Client: What is the target, and where is its binding site?

Consultant: It is a plasmid recombination protein from Hymenobacter, possibly just one domain. The site combines the edge of a β-sheet, near the N-terminus, with a neighbouring C-terminal helix.

Client: The target sequence is: MAYAIIKWGRIQTVVQAASATAHNYRQYEVSNADQEAPHPNIEFVNVAERDYWEVASERITEAGITPRRKDAVRCVEAFITASPEFFKCDPNGWTADYSQSNWLKDTRIFLTEKFGEKNLIAFQLHQDEKTPHIHAVIVPITPNGQLSARGLFNPATMRGYQREYAEKMKDHL

The starting minibinder, 81 residues long, is: MKLIVEADDEEVEREIKRVVSKYESELSSLFEAVKSEEDFVQVGIVYENPKVFIFLEGGRGEKSEELFERLVELLEEALRR

Structure prediction before any mutation:
Amino acid sequence: MAYAIIKWGRIQTVVQAASATAHNYRQYEVSNADQEAPHPNIEFVNVAERDYWEVASERITEAGITPRRKDAVRCVEAFITASPEFFKCDPNGWTADYSQSNWLKDTRIFLTEKFGEKNLIAFQLHQDEKTPHIHAVIVPITPNGQLSARGLFNPATMRGYQREYAEKMKDHL
Amino acid sequence: MKLIVEADDEEVEREIKRVVSKYESELSSLFEAVKSEEDFVQVGIVYENPKVFIFLEGGRGEKSEELFERLVELLEEALRR
């Protein structure tokens, strides 16, 4: 069966943010990563590979928001991939380089249209695992200027996101 | 359990919902396992022939991965028939 998936994870603590940052930028050995993979991991937004808590906090401050609770969600990570049959292989059996793919470009457009360009603080292609996948980090600022993951991820908005993502990706995946 | 199904084919939507109902007890247990690690869990499934789009809010933990893998298996059952 051919599928595409977005998994969403909330980041509510400094430790969670540091862990996600260290994992995503390979600051330590990652057991499921293939060091011999022919195509690099690429960050397109957080090019300095800064800690997600710092970057998210700067965006929140820039937006004029003071979080009222210590455990307010600072950012949300999206893990975006598809089943292996969506990804082309070269003649040697390696997955092709997806760094210039329309899948990657249209995924970025989808996220920026839904969540705001300034709120997408990291957008990273991983090509060192079984299938290409995207790690995107989003500061959950609602259209009315509130820091709220629940304001962006609820039954009504999720139905819209599902429909729109499927429509945008039907020709790529 | 917060699981939403949409399909561009009524027969496919019905079959996916039938399979989800068949395994509802098991799926509910998996949802509760993910929820014990997260504040919130929600799944959306969109069928756009011949592709399935899966949206999972519920973190990046081991239980979330178990739920995802099981959803793929159930969808494979639903779409084979």

How do they meet?

Consultant: The binder's third strand pairs with the target's through backbone hydrogen bonds to A4, I6 and W8, while nearby side chains reach the target helix. All structures and binding effects here are computed, not measured. Each step is compared with the reference, the best design so far, and replacements are always in the binder.

Client: The first step is F55L/L75H. F55, on the pairing strand, contacts target I6, M158, Y161, Q162 and Y165; L75, in the second helix, contacts target M1.

Consultant: Predicted binding is reduced, and no reliable pose emerges. Shrinking the ring and making a hydrophobic contact polar could each be costly, but their effects cannot be separated.

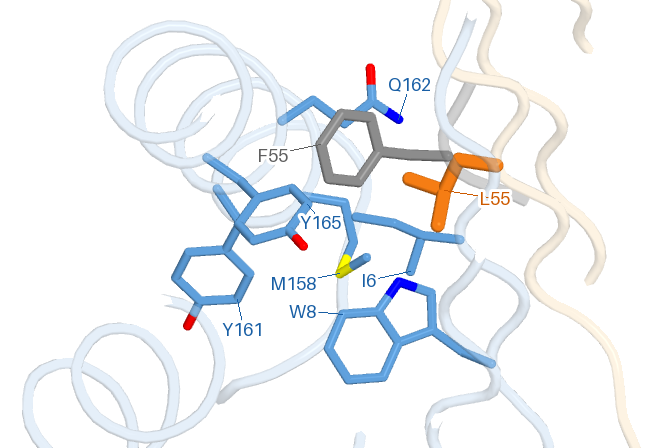
F55L with target I6, W8, M158, Y161, Q162 and Y165; close-ups show old side chains gray, new ones orange and target residues blue. The close-ups each come from a single predicted structure, whose polar contacts are dashed; some don't hold up in repeat predictions, and the text doesn't count them.

Client: What about V43T/V52M? V43, in the second strand, grazes target Q162. V52 rests on target M1 and Y3 and pairs with the backbone of A2 and A4.

Consultant: This is predicted to be deleterious, again with an uncertain pose. Losing valine's strand-favoring branch at 52 or adding a hydroxyl at 43 might be responsible.

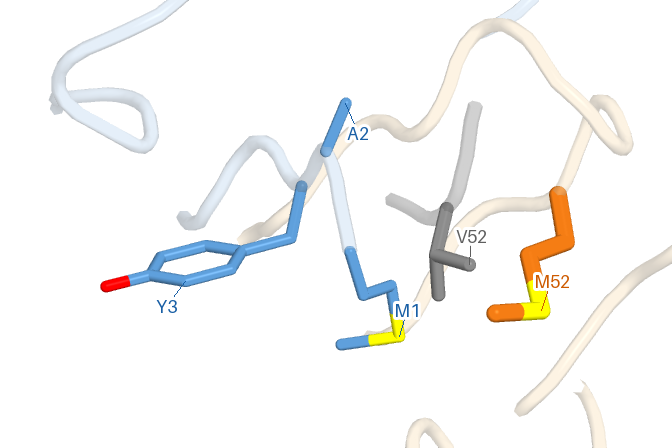
V52M laid onto the earlier pose, with target M1, A2 and Y3.

Client: And P50G? This proline, in the loop before the pairing strand, only brushes target A2.

Consultant: Predicted binding is improved, so this becomes the reference. G50 has no lasting target contact, and binder V72 leaves target M1. The contacts don't explain the gain; perhaps glycine relaxes the turn.

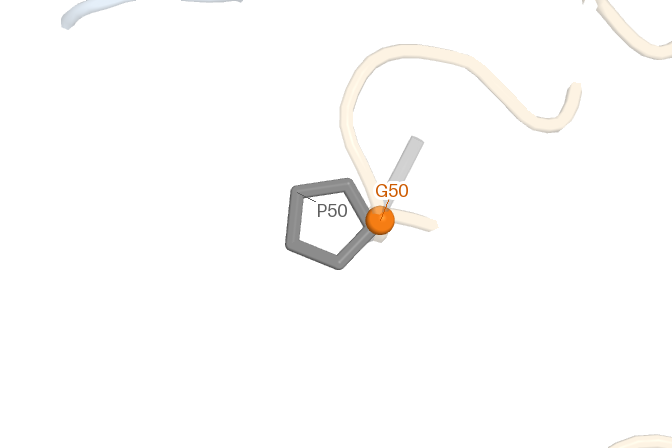
P50G, with no target residue near enough to draw.

Client: R60M is in the loop after that strand. The arginine lies against target G9 and R10 and forms a salt bridge with E77.

Consultant: The replacement is predicted to be beneficial and is kept. M60 nestles against target K7, W8, E77, A78 and F79, packing that probably outweighs the lost salt bridge. Binder D39 also trades its salt bridge with target R10 for a hydrogen bond to Q12.

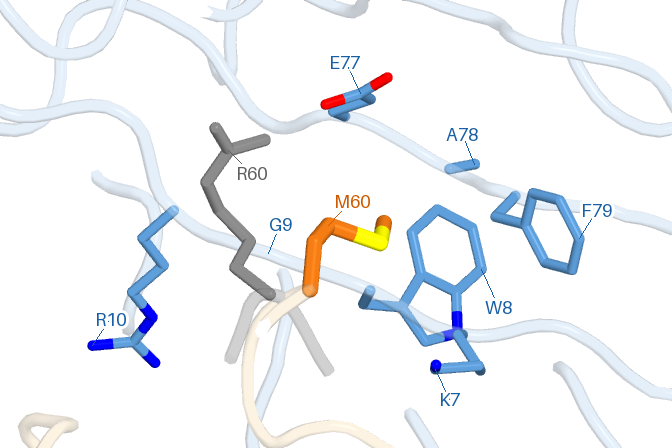
R60M with target K7, W8, G9, R10, E77, A78 and F79.

Client: How does I54V fare? I54 pairs with the backbone of target A4 and I6 and leans on I5.

Consultant: It reduces predicted binding. The backbone bonds survive, but the I5 contact goes, suggesting that valine is too short.

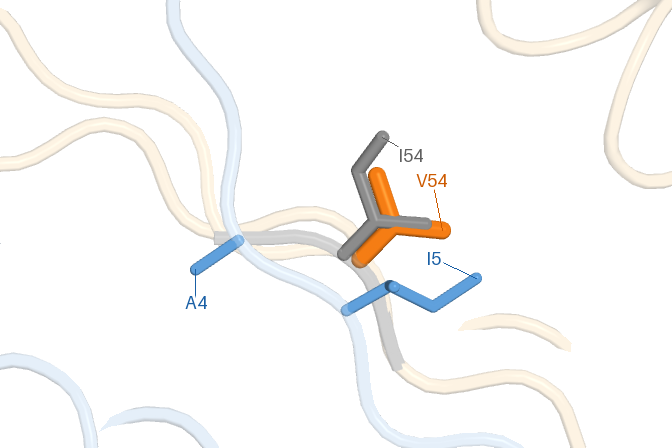
I54V with target A4 and I5.

Client: Take V43I/M60S. V43 skims target Q162, while M60 sits among target K7, W8 and E77 to F79.

Consultant: Predicted binding is sharply reduced. I43 remains marginal, and S60 merely brushes target G9. Losing the methionine's packing is the likely cause, though it isn't isolated.

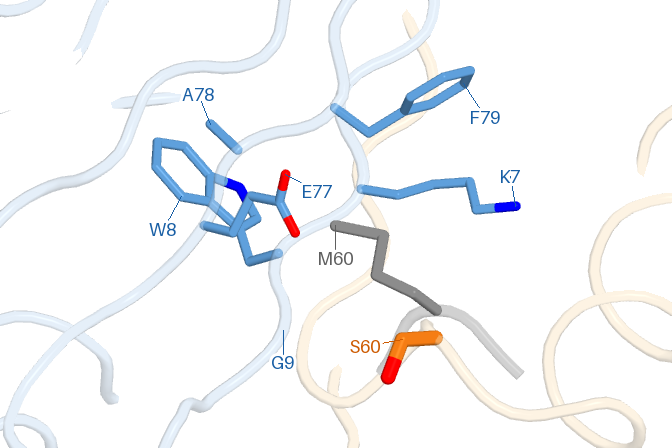
M60S with target K7, W8, G9, E77, A78 and F79.

Client: What of K51Y/F55N? K51, on the pairing strand, touches target L173 and hydrogen-bonds to its backbone. F55 contacts target I6, Y161, Q162 and Y165.

Consultant: The pair is predicted to be deleterious. Y51 still touches L173 but loses the hydrogen bond. N55 bonds to target W8 and keeps Q162, yet abandons I6 and both tyrosines. A polar contact may be poor compensation for aromatic packing, though either replacement could matter.

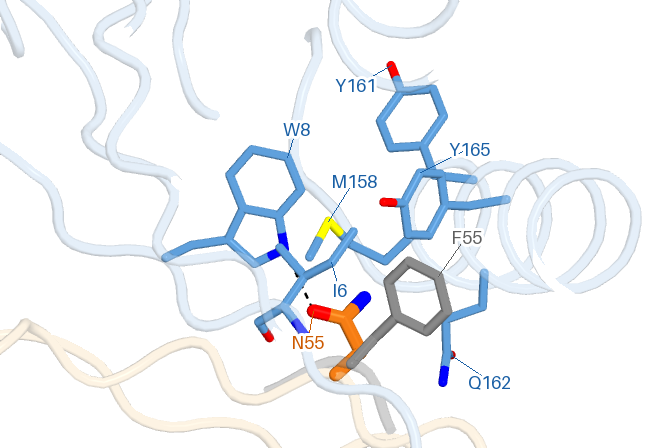
F55N with target I6, W8, M158, Y161, Q162 and Y165.

Client: I54M returns to the isoleucine resting on target I5.

Consultant: It is predicted to be neutral, so the reference stays. M54 keeps the backbone bonds and reaches target Y3 as well as I5. A flexible hydrophobic chain apparently serves about as well.

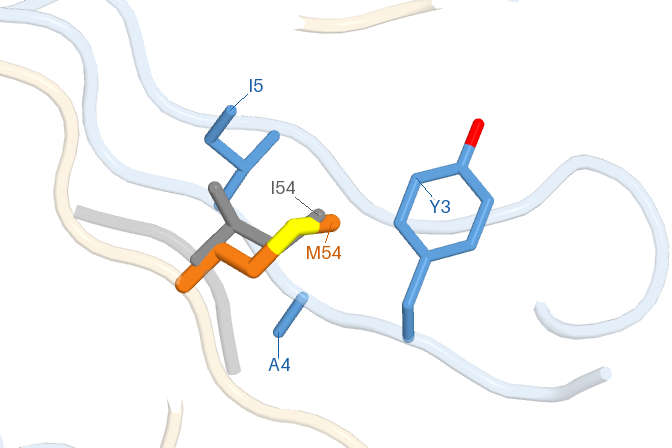
I54M with target Y3, A4 and I5.

Client: And F40A? That loop phenylalanine lies against target R10.

Consultant: Predicted binding is greatly reduced. A40 has no persistent target contact, and the binder also loses its backbone bond to target A2 and its I54 contact with target I5. The ring, suited to lying along an arginine, may steady the whole interface.

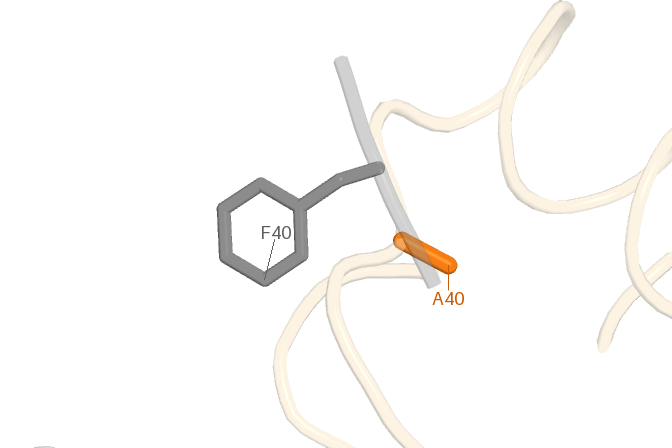
F40A, with the old binder laid onto the new pose and no target residue near enough to draw.

Client: Consider F40W/G59H. F40 meets target R10, and G59, just past the pairing strand, makes a backbone bond with target W8.

Consultant: This is predicted to be strongly deleterious. W40 retains R10 and adds target P155, but H59 loses the W8 bond, and binder M60 leaves target E77. The loop may need glycine's backbone freedom, although tryptophan's bulk could contribute.

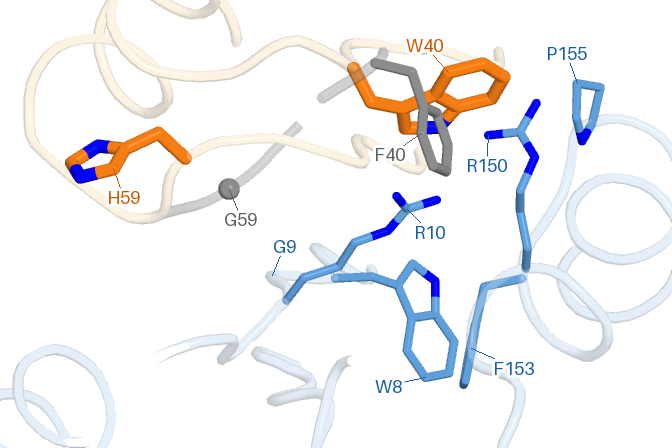
F40W/G59H with target W8, G9, R10, R150, F153 and P155.

Client: F53L/F55Y alters both rings on the pairing strand. F53 contacts target A4, Y165, A166 and L173; F55 contacts target I6, Y161, Q162 and Y165.

Consultant: Predicted binding falls steeply. L53 touches target A4, Q162 and A166, while Y55 lies against M158, R159 and Q162. Neither reaches Y165, so the hydrophobic packing between target sheet and helix probably suffers, with blame undivided.

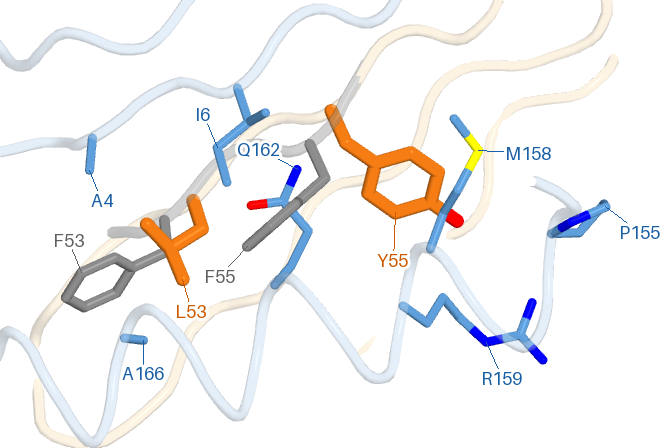
F53L/F55Y with target A4, I6, P155, M158, R159, Q162 and A166.

Client: What about D39G/G44P? D39, in a loop, hydrogen-bonds to target Q12. G44, in the second strand, lightly touches target M158 and Q162.

Consultant: Together they are predicted to be deleterious. G39 loses the Q12 bond, while P44 gains packing on M158 and a backbone bond to Q162. Proline may distort its own strand despite those contacts, but this step alone cannot tell.

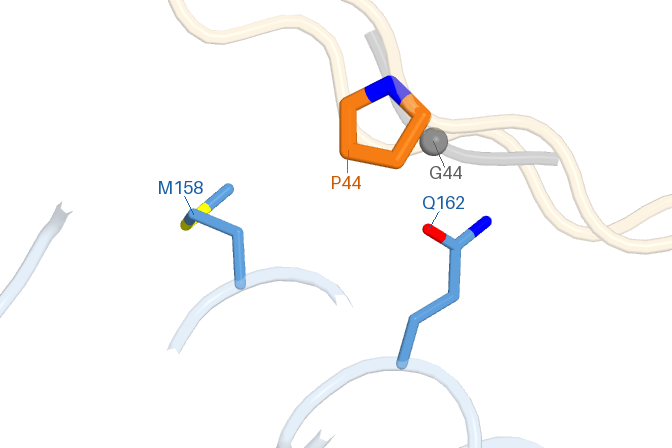
G44P with target M158 and Q162.

Client: Then I54L/E76D? I54 rests on target I5, and E76, in the second helix, on target M1.

Consultant: Predicted binding is reduced. D76 still touches M1. L54 keeps the backbone bonds but misses I5, as valine does, so shape may matter as well as size. Aspartate, a poorer helix former, could share the blame.

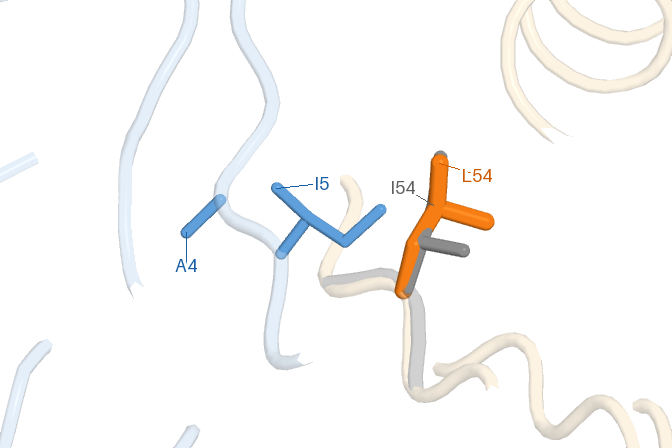
I54L with target A4 and I5.

Client: V43W puts a large ring where valine hardly reaches target Q162.

Consultant: It is predicted to be highly deleterious. W43 finds no stable target contact, and the binder loses contacts with target A2, Q12 and R159. The bulk may disturb the binder's own packing, an indirect effect.

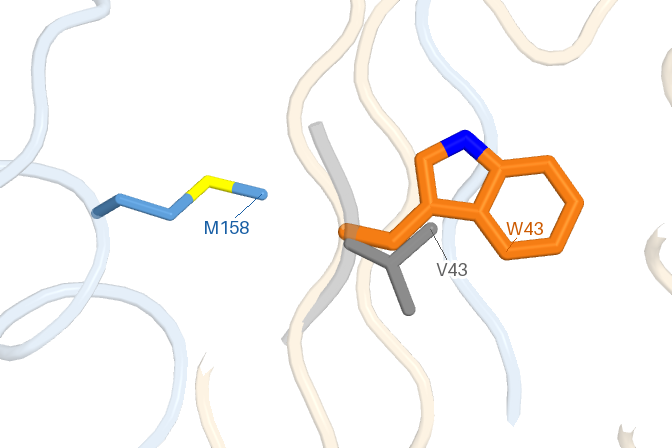
V43W with target M158.

Client: And I54Y, a ring in place of the isoleucine on target I5?

Consultant: That lowers predicted binding. Y54 keeps its backbone bonds but lies on target Y3 instead of I5, and binder F55 loses target I6 and Y165. Only isoleucine and methionine hold I5 here, which may explain why they fare best.

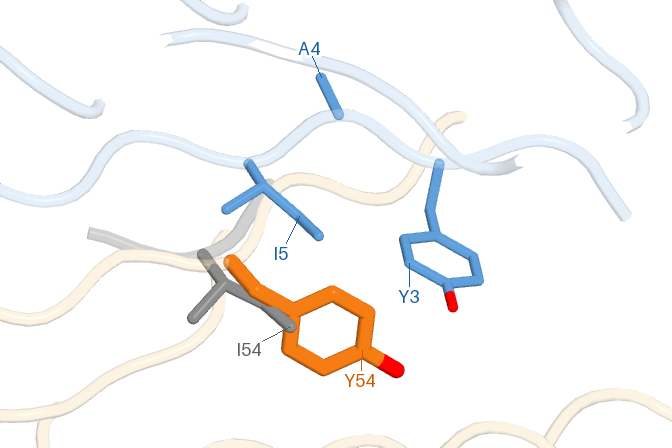
I54Y with target Y3, A4 and I5.

Client: D39G/E48N removes two acids. D39 bonds to target Q12, and E48, in the second strand, sits near the like charge of target E167.

Consultant: Predicted binding is improved, and both enter the reference. G39 makes no lasting contact, and N48 just brushes target A166 and E167. Relief of repulsion is plausible. Since D39G also appears in a losing pair, E48N is the likelier contributor, but neither is tested alone.

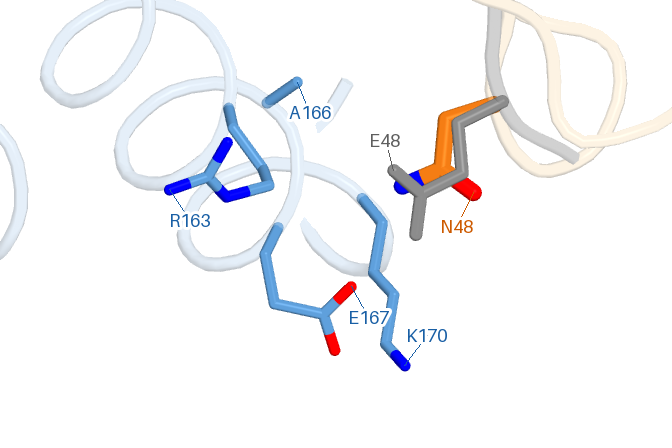
E48N with target R163, A166, E167 and K170.

Client: How about Q42M/L56E? Q42, in the second strand, contacts target P155 and M158. L56 pairs with the backbone of target I6 and W8.

Consultant: Predicted binding is much reduced, and the pose shifts. M42 keeps only P155. E56 touches target K7 but loses the I6 backbone bond, and binder F53 leaves target Y165. A charge at 56 may upset the strand pairing, though Q42M could contribute.

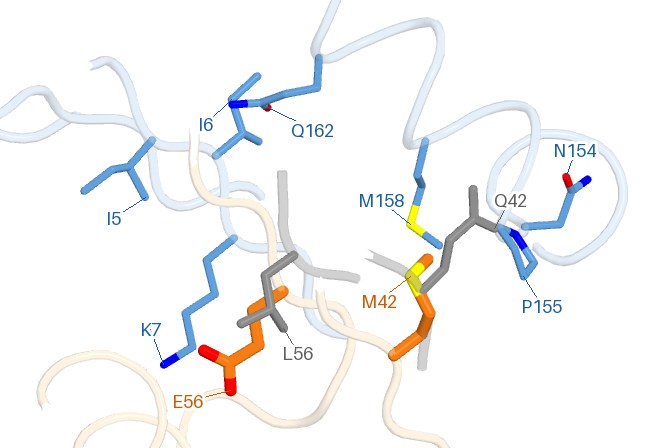
Q42M/L56E with target I5, I6, K7, N154, P155, M158 and Q162.

Client: And K35L/E57N? K35, in the first helix, has no regular target contact. E57, ending the pairing strand, rests on target W8.

Consultant: The pair is predicted to be beneficial and is kept. L35 stays clear of the target, and N57 still rests on W8. Binder E6 gains packing on target R163, and M60 on target G9. These modest changes don't clearly explain the gain or show which replacement supplies it.

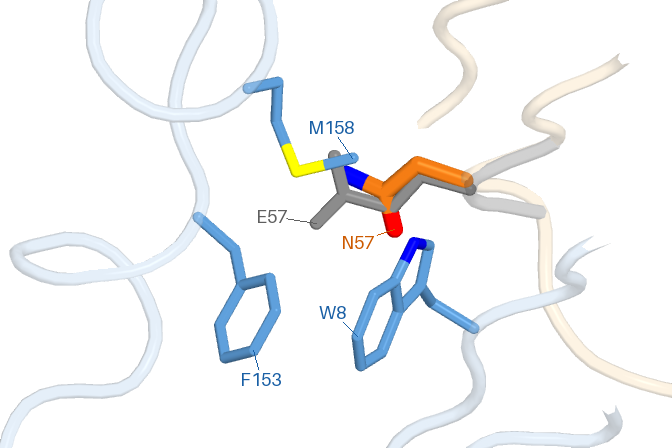
E57N with target W8, F153 and M158.

Client: Which design is best overall?

Consultant: The one carrying K35L/D39G/E48N/P50G/E57N/R60M. Its predicted binding is greatly improved over the start, with a confidently modelled interface. Its sequence is: MKLIVEADDEEVEREIKRVVSKYESELSSLFEAVLSEEGFVQVGIVYNNGKVFIFLNGGMGEKSEELFERLVELLEEALRR

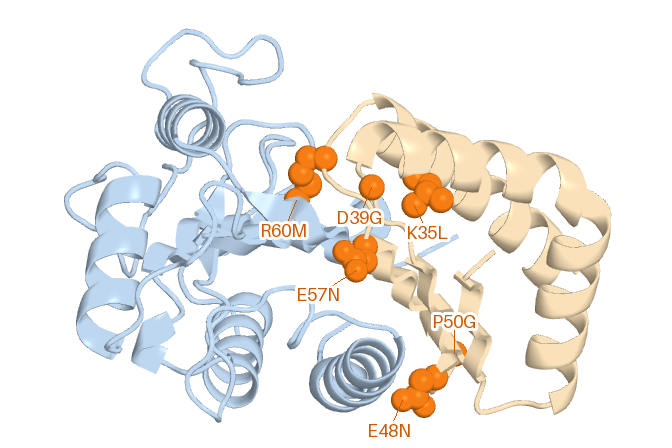
The final complex, target pale blue and binder pale orange, with side chains that differ from the start as orange spheres.

Client: So what does this target want from a binder?

Consultant: The predictions favor a strand paired with target A4, I6 and W8, followed by glycine at binder 59 and methionine at 60, which packs around target W8 and F79. They favor isoleucine or methionine at 54 against target I5, and phenylalanine at 40 against target R10. Phenylalanines at 53 and 55, meeting target Y165, also look important, though that evidence, like the case for G59, comes from paired replacements.

Glycine is preferred to proline at binder 50 and, more tentatively, a neutral residue to an acid at 48, near target E167. The predictions argue against tryptophan at 43, alanine at 40, and valine or tyrosine at 54. Less certainly, they warn against serine at 60, proline at 44 and a charge at 56, within the pairing strand.